Nanobody design against a bacterial N-(5'-phosphoribosyl)anthranilate isomerase

The binder covers a patch of bacterial N-(5'-phosphoribosyl)anthranilate isomerase formed by two helices and their neighboring loops, where leucine, isoleucine and tyrosine side chains lie among glutamates and lysines. All structures and binding outcomes here come from computation, and none is measured.

Target sequence: MAKVKICGITNLEDALLSQELGADFLGFILYPKSQRYINLEEAIKIKKHLKIPTVGVIVNEPLNTVKELLNYFDFIQLHGDEDCTYSISNRIIKVFRVKDKLPDIEKCWDENLILFDTLSDKYGGTGKSFNWNILKTLKRNFFVSGGLNEENVQHLKDIKPYAVDVASGVEEKPGKKNPDKLEKFIKRAKAL

Starting nanobody: QVQLAESGGGLVQPGGSLRLSCSASGGTSGIAVMGWYRQAPGKQRELVASISLILTLGTNYADSVKGRFTISRDNVEKRVYLEMNNLKPEDTAVYYCNALTLDSDYWGQGTQVTVSS

Predicted structure:
């Protein structure tokens, strides 16, 4: 049974619905170039209503900024080009962007959650999947992200991820979740 | 406890400029965001501009002030500024400084801005 992260939360209604439907993590994208960006003020206000872990998602912020953000979110997800100097807490989630082979995973991340997302020219997801079979040999906990939706998430049953991560695949438009897609995705992911 | 002190309000002609300042004192280490709200008589308090004291690119502006107002910060002094250009009569309001922590919002006493011919 996989845990579920719903990312790209931009409003309280979607946050509360995702929590009620059984999400295990909620992601807030603090990178202004994202179509699912939320400013820090709004993310903090929404978090005050939540009981499940929150994840602040950033791209290439200074190390001191990451240290400060750990006071406001349960996890900080590094979705840029951050190196081992950012391995400052076990509440860091390190993202690896993947195309067709398993990346080298530095030992500095051994005590961290890790997340695999589809490689693209831009930071953040493109809504496209990568070949998940490259993950079958990996013997540690990981999140699978990139191109997931309620129709394809069951294809991860043989991959056995620790968690699945979705943003656009459960939306009616960028930054707004679709309730029926959310419910189907969460139920199907929990059945893995 | 965070305490906020505003300055720089006043009377100005349409098209004019003002610069508001807000300083934070007391337990300031937990402030994530500072900003400005305004309230005209008979209206609800509304956001004007805010700036993250944490993120590199964390400014937010009300649509009605974009291109005319600029928020900036001094993290060493825990101070924020609002530069207001091309002021209009509809900008007339009491402007309140705000500081946001994880647990609480803190508010200043307000400074009056009046834009009148």
């Amino acid at each position: 049974m996989a845990k579920v992260k719903i990312c790209g939360i931009t409003n309280l209604e979607d946050a509360l619905l995702s929590q009620e439907l059984g999400a295990d993590f909620l992601g807030f994208i603090l990178y202004p170039k994202s179509q699912r960006y939320i400013n820090l003020e709004e993310a903090i206000k929404i978090k005050k209503h939540l009981k499940i872990p929150t994840v602040g998602v950033i791209v290439n912020e200074p190390l001191n900024t990451v240290k400060e953000l750990l006071n406001y979110f349960d996890f900080i997800q590094l979705h840029g080009d951050e190196d081992c100097t950012y391995s400052i807490s076990n509440r860091i989630i390190k993202v690896f962007r993947v195309k067709d082979k398993l990346p080298d995973i530095e030992k500095c991340w051994d005590e961290n959650l890790i997340l695999f997302d589809t490689l693209s020219d831009k930071y953040g997801g493109t809504g496209k999947s990568f070949n998940w079979n490259i993950l079958k040999t990996l013997k540690r906990n990981f999140f699978v992200s990139g191109g997931l939706n309620e129709e394809n998430v069951q294809h991860l049953k043989d991959i056995k991820p620790y968690a699945v991560d979705v943003a656009s695949g459960v939306e009616e438009k960028p930054g707004k979740k679709n309730p029926d897609k959310l419910e189907k995705f969460i139920k199907r992911a929990k059945a893995l | 406890q965070v305490q906020l002190a505003e300055s720089g309000g006043g009377l100005v002609q349409p098209g004019g400029s003002l610069r508001l300042s807000c300083s934070a004192s007391g337990g300031t280490s937990g402030i994530a965001v500072m900003g400005w709200y305004r309230q005209a008589p008979g209206k609800q308090r509304e956001l004007v501009a805010s700036i993250s004291l944490i993120l590199t690119l964390g400014t937010n502006y009300a649509d009605s002030v974009k291109g005319r107002f600029t928020i900036s910060r001094d993290n060493v002094e825990k101070r924020v500024y609002l530069e207001m250009n091309n002021l209009k009569p509809e900008d007339t309001a009491v402007y309140y400084c705000n500081a946001l922590t994880l647990d609480s919002d803190y508010w200043g006493q307000g400074t009056q801005v009046t834009v009148s011919s």

Residues are numbered sequentially along each chain, without an antibody numbering scheme. At the start, the binder's CDR1 lies against target L40, E41 and Y72, its CDR2 reaches L40, E61 and the helix from T65 to Y72, and its CDR3 meets E41, I44, K47 and Y72. Binder Y37 and S50 hydrogen-bond to target E41. Each candidate is built on and compared with the working design, the best so far, and every change is in the binder.

The first candidate combines L57M and G58V in CDR2, where L57 grazes target P32 and Y37 and G58 grazes target Y37. The pair appears to compromise predicted binding and is dropped. The model cannot place this candidate reliably, so its contacts are unknown. Valine may restrict a backbone that needs glycine's freedom, but its effect cannot be separated from that of methionine.

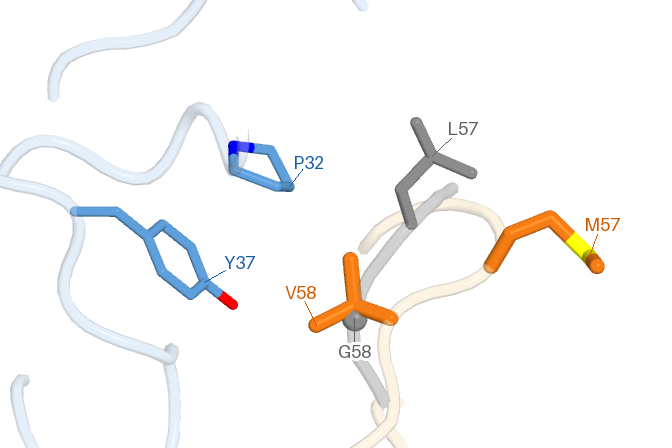
G58V and L57M near target P32 and Y37, with old side chains in gray, new ones in orange and target residues in blue. Each close-up shows one of several predicted models, with close polar atoms joined by dashes; some don't hold up in repeat predictions, and the text doesn't count them.

A32W, L102E and D103K are tested together. A32 in CDR1 rests on target Y72, while in CDR3 L102 lies against K47 and Y72 and D103 brushes K48. This variant is predicted to bind far worse and has no dependable pose. Tryptophan could crowd Y72, glutamate puts charge on a packing surface, and lysine brings like charge toward K48, so any of the three might contribute.

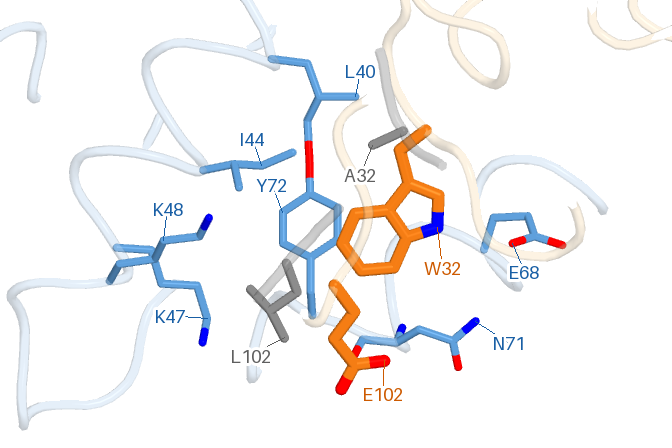
A32W and L102E with target residues including K47, K48 and Y72.

L102I and S104Y alter CDR3, replacing the leucine on target K47 and Y72 and a serine that just reaches K48. The modelled result is comparable to the working design, which stays. I102 keeps both partners, as suits a similar hydrophobic side chain, and Y104 remains peripheral despite its size.

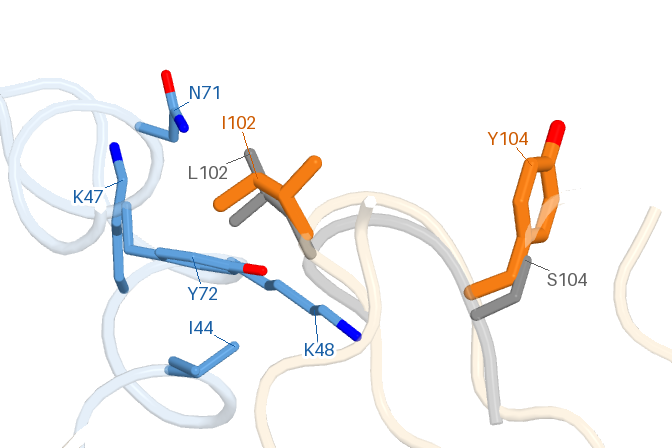
L102I and S104Y beside target I44, K47, K48, N71 and Y72.

T56S changes a CDR2 residue that hydrogen-bonds to target E61 through both backbone and side chain. The prediction indicates little change in affinity, and the candidate is not adopted. Serine keeps both bonds, suggesting that threonine's methyl group adds little.

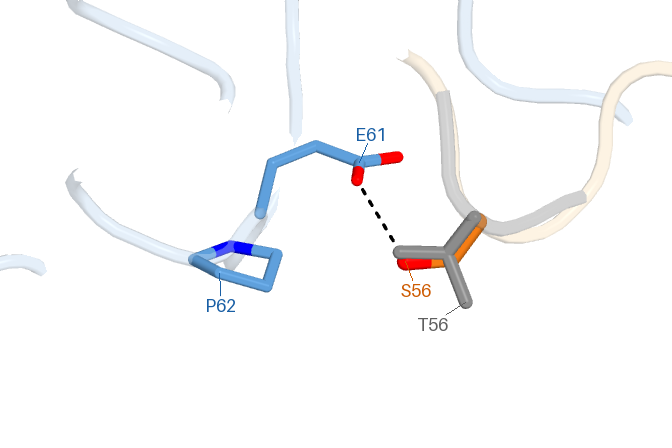
T56S beside target E61 and P62.

Another candidate carries I54L, T56K and D103N. I54 in CDR2 contacts target L40, T65, E68, L69 and Y72, with a backbone hydrogen bond to T65; T56 bonds to E61, and D103 brushes K48. The set appears neutral for predicted binding and is not kept. L54 retains L40, E68, Y72 and the backbone bond, but packing on T65 and L69 is lost, as is binder L55's contact with L69. K56 only skims E61 despite its opposite charge, and N103 has no lasting partner. The E61 hydrogen bonds therefore seem dispensable in this combination.

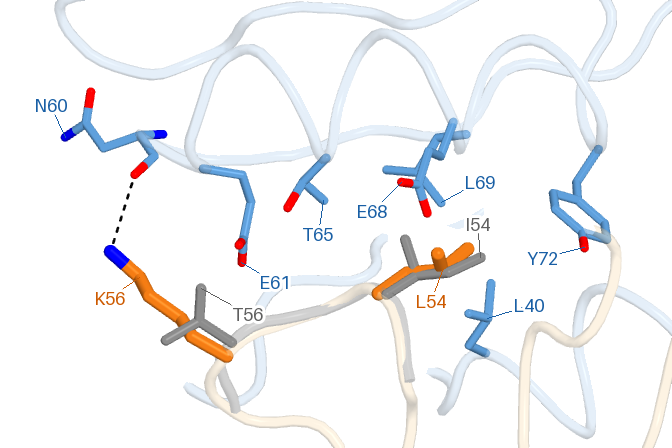
I54L and T56K with target residues including L40, E61, T65, E68, L69 and Y72.

I54L and T56S are next combined with L102P, replacing the isoleucine on the target helix, the threonine bonded to E61 and the leucine on K47 and Y72. This variant is predicted to bind better and becomes the working design. L54 behaves as before, binder L55 again loses target L69, and S56 only skims E61. P102 rests on target N71 and Y72, and the backbone of binder L100 gains a hydrogen bond to Y72. Proline may hold CDR3 in a favorable shape, although no candidate tests it alone.

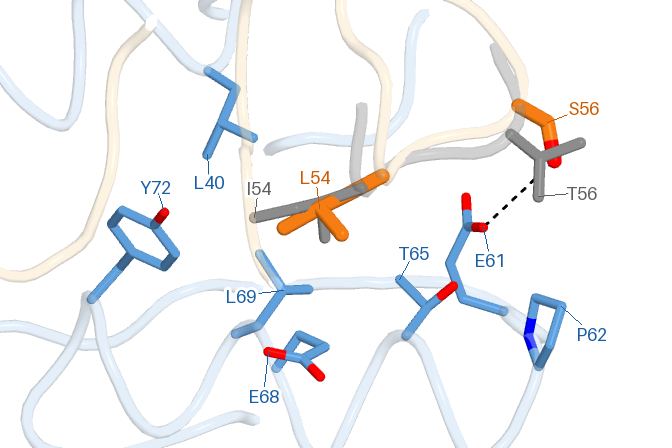
I54L and T56S with target residues including L40, E61, T65, E68 and Y72.

D103N and S104G change two CDR3 residues that now have no persistent target contact. The pair gives a stronger predicted binder and is carried forward. Neither new residue engages the target, and binder L100 loses its backbone bond to Y72, so the contacts do not explain the gain.

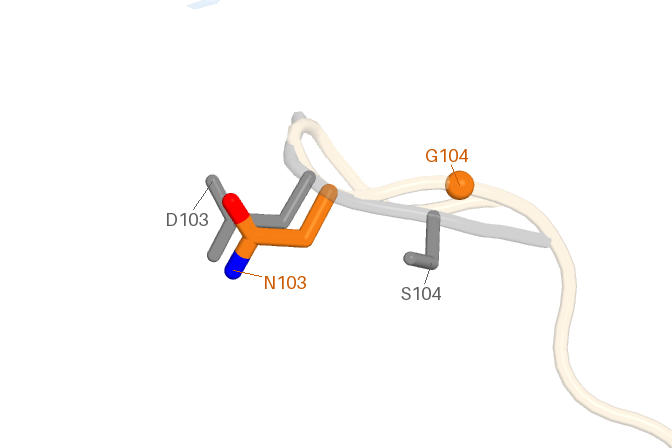
D103N and S104G, with no target residue close enough to be drawn.

I31L, L54I and D105S span all three loops. I31 grazes target Y72, L54 lies on L40, E68 and Y72 and bonds to T65, and D105 grazes K48. The computed affinity is about the same, and the working design stands. L31 stays marginal, S105 has no steady partner, and I54 trades Y72 for L69 while keeping the other contacts. Position 54 seems to accept either isomer.

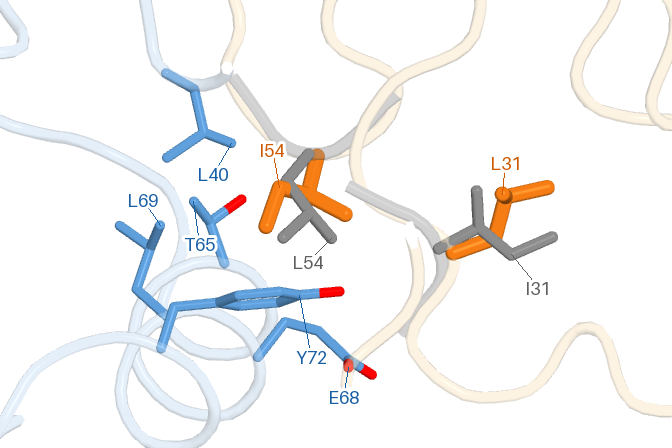
L54I and I31L near target L40, T65, E68, L69 and Y72.

L100F, T101N and P102A rewrite consecutive CDR3 positions. L100 sits against target E41 and I44, T101 brushes Y72, and P102 rests on N71 and Y72. The set appears to compromise predicted binding severely and is discarded. No reliable placement emerges. Phenylalanine may be too large beside I44, or the loop may lose its shape without proline.

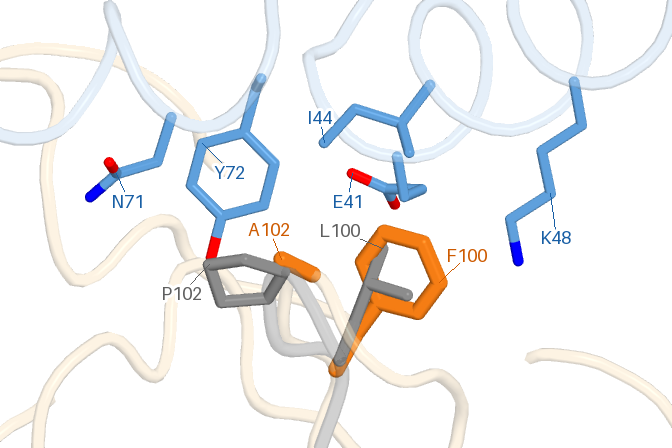
L100F and P102A with target E41, I44, K48, N71 and Y72.

A32V is paired with L55Y. A32 now contacts target L40 and Y72, with a backbone bond to Y72, and L55 in CDR2 lies against L40 and E61. The variant is expected to bind far worse and is set aside. Its pose is uncertain, but both changes add bulk beside L40, where room may be limited.

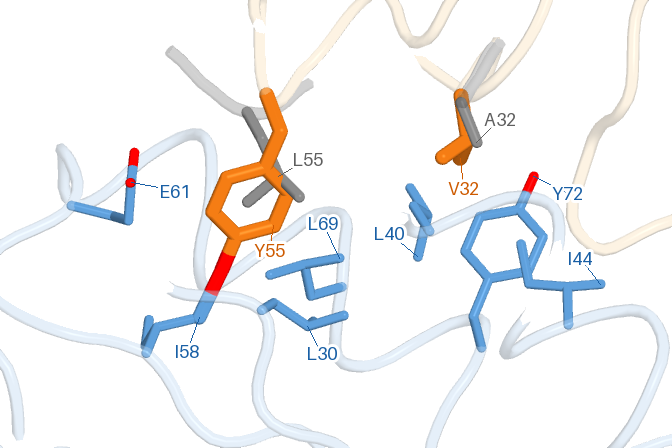
L55Y and A32V among target residues including L30, L40, E61, L69 and Y72.

A32P, L53F and S56T follow. A32 holds its contacts with target L40 and Y72, L53 in CDR2 has no regular partner, and S56 hydrogen-bonds to E61 in the working design. This is a much weaker predicted binder, without a trustworthy pose, and is not retained. Threonine at 56 was tolerated earlier, which shifts suspicion to the other changes. Proline lacks a backbone NH and could distort CDR1 beside Y72, while phenylalanine could disturb CDR2.

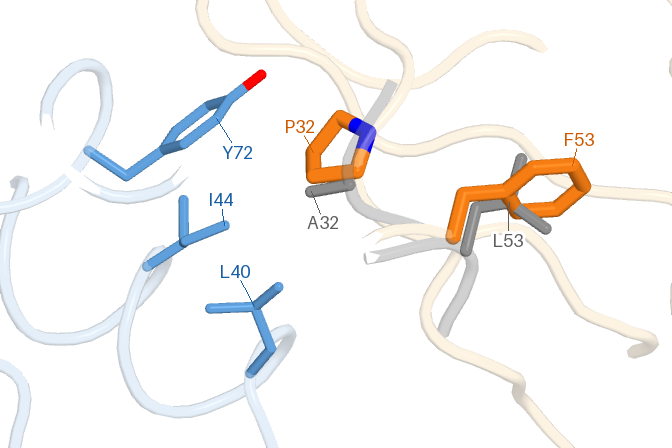
A32P and L53F near target L40, I44 and Y72.

S29T accompanies L55Y in another candidate. S29 in CDR1 just reaches target E68, and L55 contacts L40 and E61. The prediction indicates a large affinity loss, and the pair is rejected. The model again finds no convincing pose. Because S29T is mild and peripheral, and both L55Y candidates fare poorly, the tyrosine is the likelier cause.

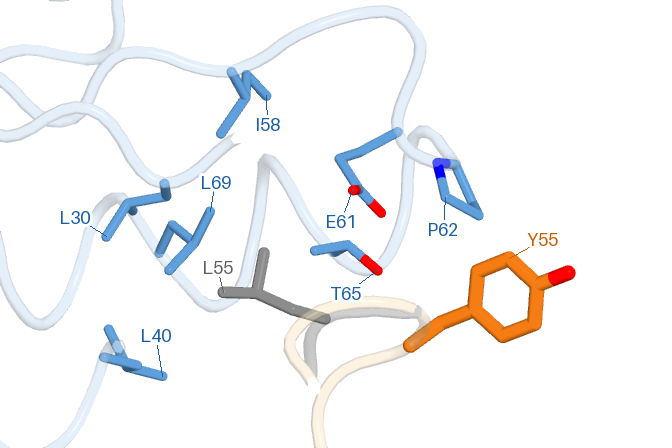
L55Y with target residues including L30, L40, E61 and L69.

V33N, S56Y and P102L replace the CDR1 valine against target E41, the serine bonded to E61 and the proline on N71 and Y72. Together they appear to weaken predicted binding sharply and are dropped. With no reliable structure, the cause remains open. Leucine at 102 was compatible with the starting pose, so lost packing at 33 or an oversized ring at 56 may also be involved.

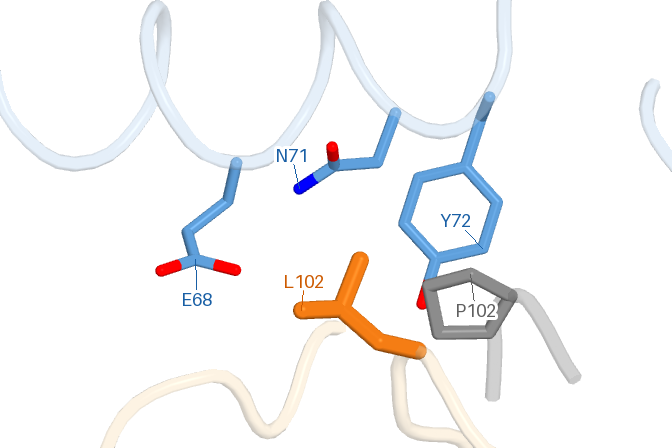
P102L beside target E68, N71 and Y72.

L55R and T101V change the leucine on target L40 and E61 and the threonine that brushes Y72. This variant is predicted to bind far worse, cannot be placed with confidence and is not kept. Arginine could in principle pair with E61, but it also brings a long, charged side chain toward L40. Like tyrosine, it may fit this largely nonpolar spot poorly, though T101V could contribute.

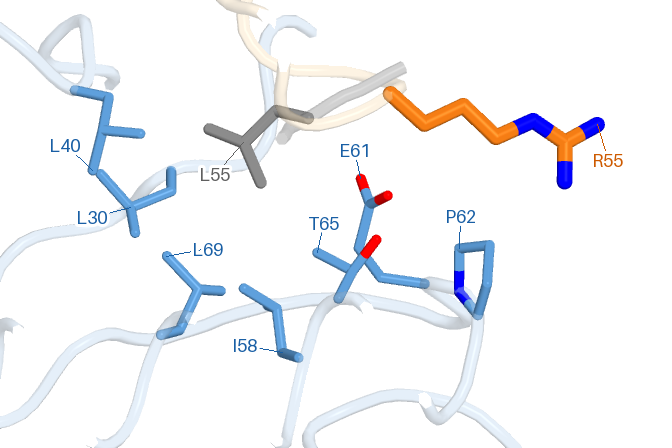
L55R laid onto the working design's pose, with target residues including L30, L40, E61 and L69.

L57G removes a CDR2 side chain that now lies against target P32. The result is a much stronger predicted binder, which becomes the working design. G57 only grazes target Y37, but binder L55 regains target L69, and the binder's framework N60 forms hydrogen bonds to target N39 and E41. Three hydrogen bonds disappear: binder Y37 to E41, the L54 backbone to T65, and S56 to E61. This single change accounts for the gain, probably because a small, flexible residue lets CDR2 settle differently, a freedom the earlier methionine would not offer.

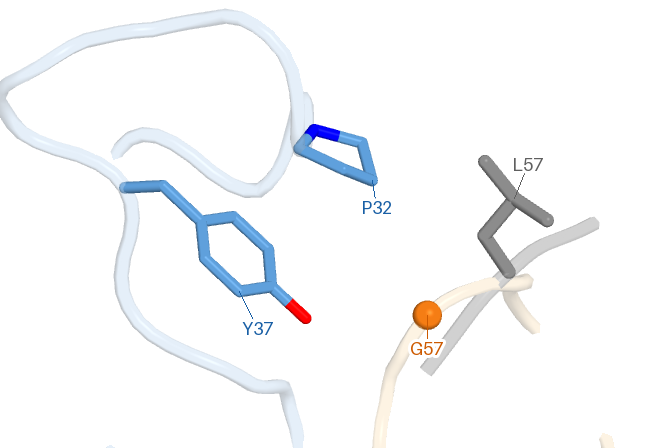
L57G near target P32 and Y37.

This design is the overall best. It carries I54L, T56S, L57G, L102P, D103N and S104G, has a confidently modelled interface, and is predicted to bind far better than the start.

Final sequence: QVQLAESGGGLVQPGGSLRLSCSASGGTSGIAVMGWYRQAPGKQRELVASISLLLSGGTNYADSVKGRFTISRDNVEKRVYLEMNNLKPEDTAVYYCNALTPNGDYWGQGTQVTVSS

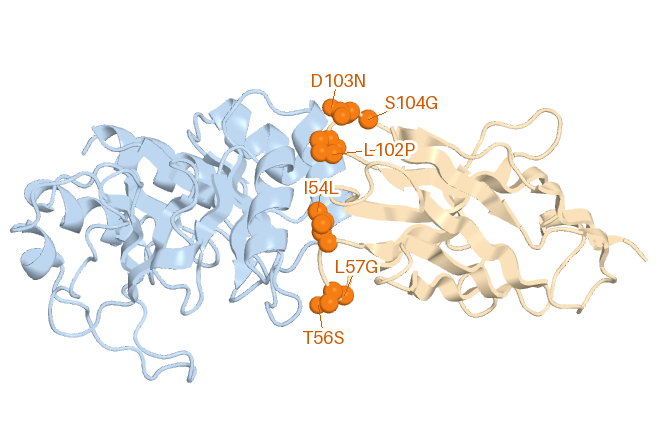
The whole final complex, with the target in pale blue, the binder in pale orange and side chains that differ from the start as orange spheres.

For this target, the predictions favor aliphatic side chains on the nonpolar patch: leucine or isoleucine at binder 54 against target L40 and E68, leucine at 55 against L30, L40, E61 and L69, and leucine at 100 against I44. Target Y72 is a hub, packed against binder A32, L54 and P102 and hydrogen-bonded to the backbones of G30, A32 and L100 in the final model. Target E41 contacts binder V33 and takes hydrogen bonds from the small polar side chains of S50 and N60. Glycine at 57 has the clearest individual support, while P102, N103 and G104 are favored as parts of combinations, and hydrogen bonding from 56 to target E61 appears optional. The predictions argue against larger residues or proline at 32, tyrosine or arginine at 55, and phenylalanine at 100, although each of these was tested only alongside other changes.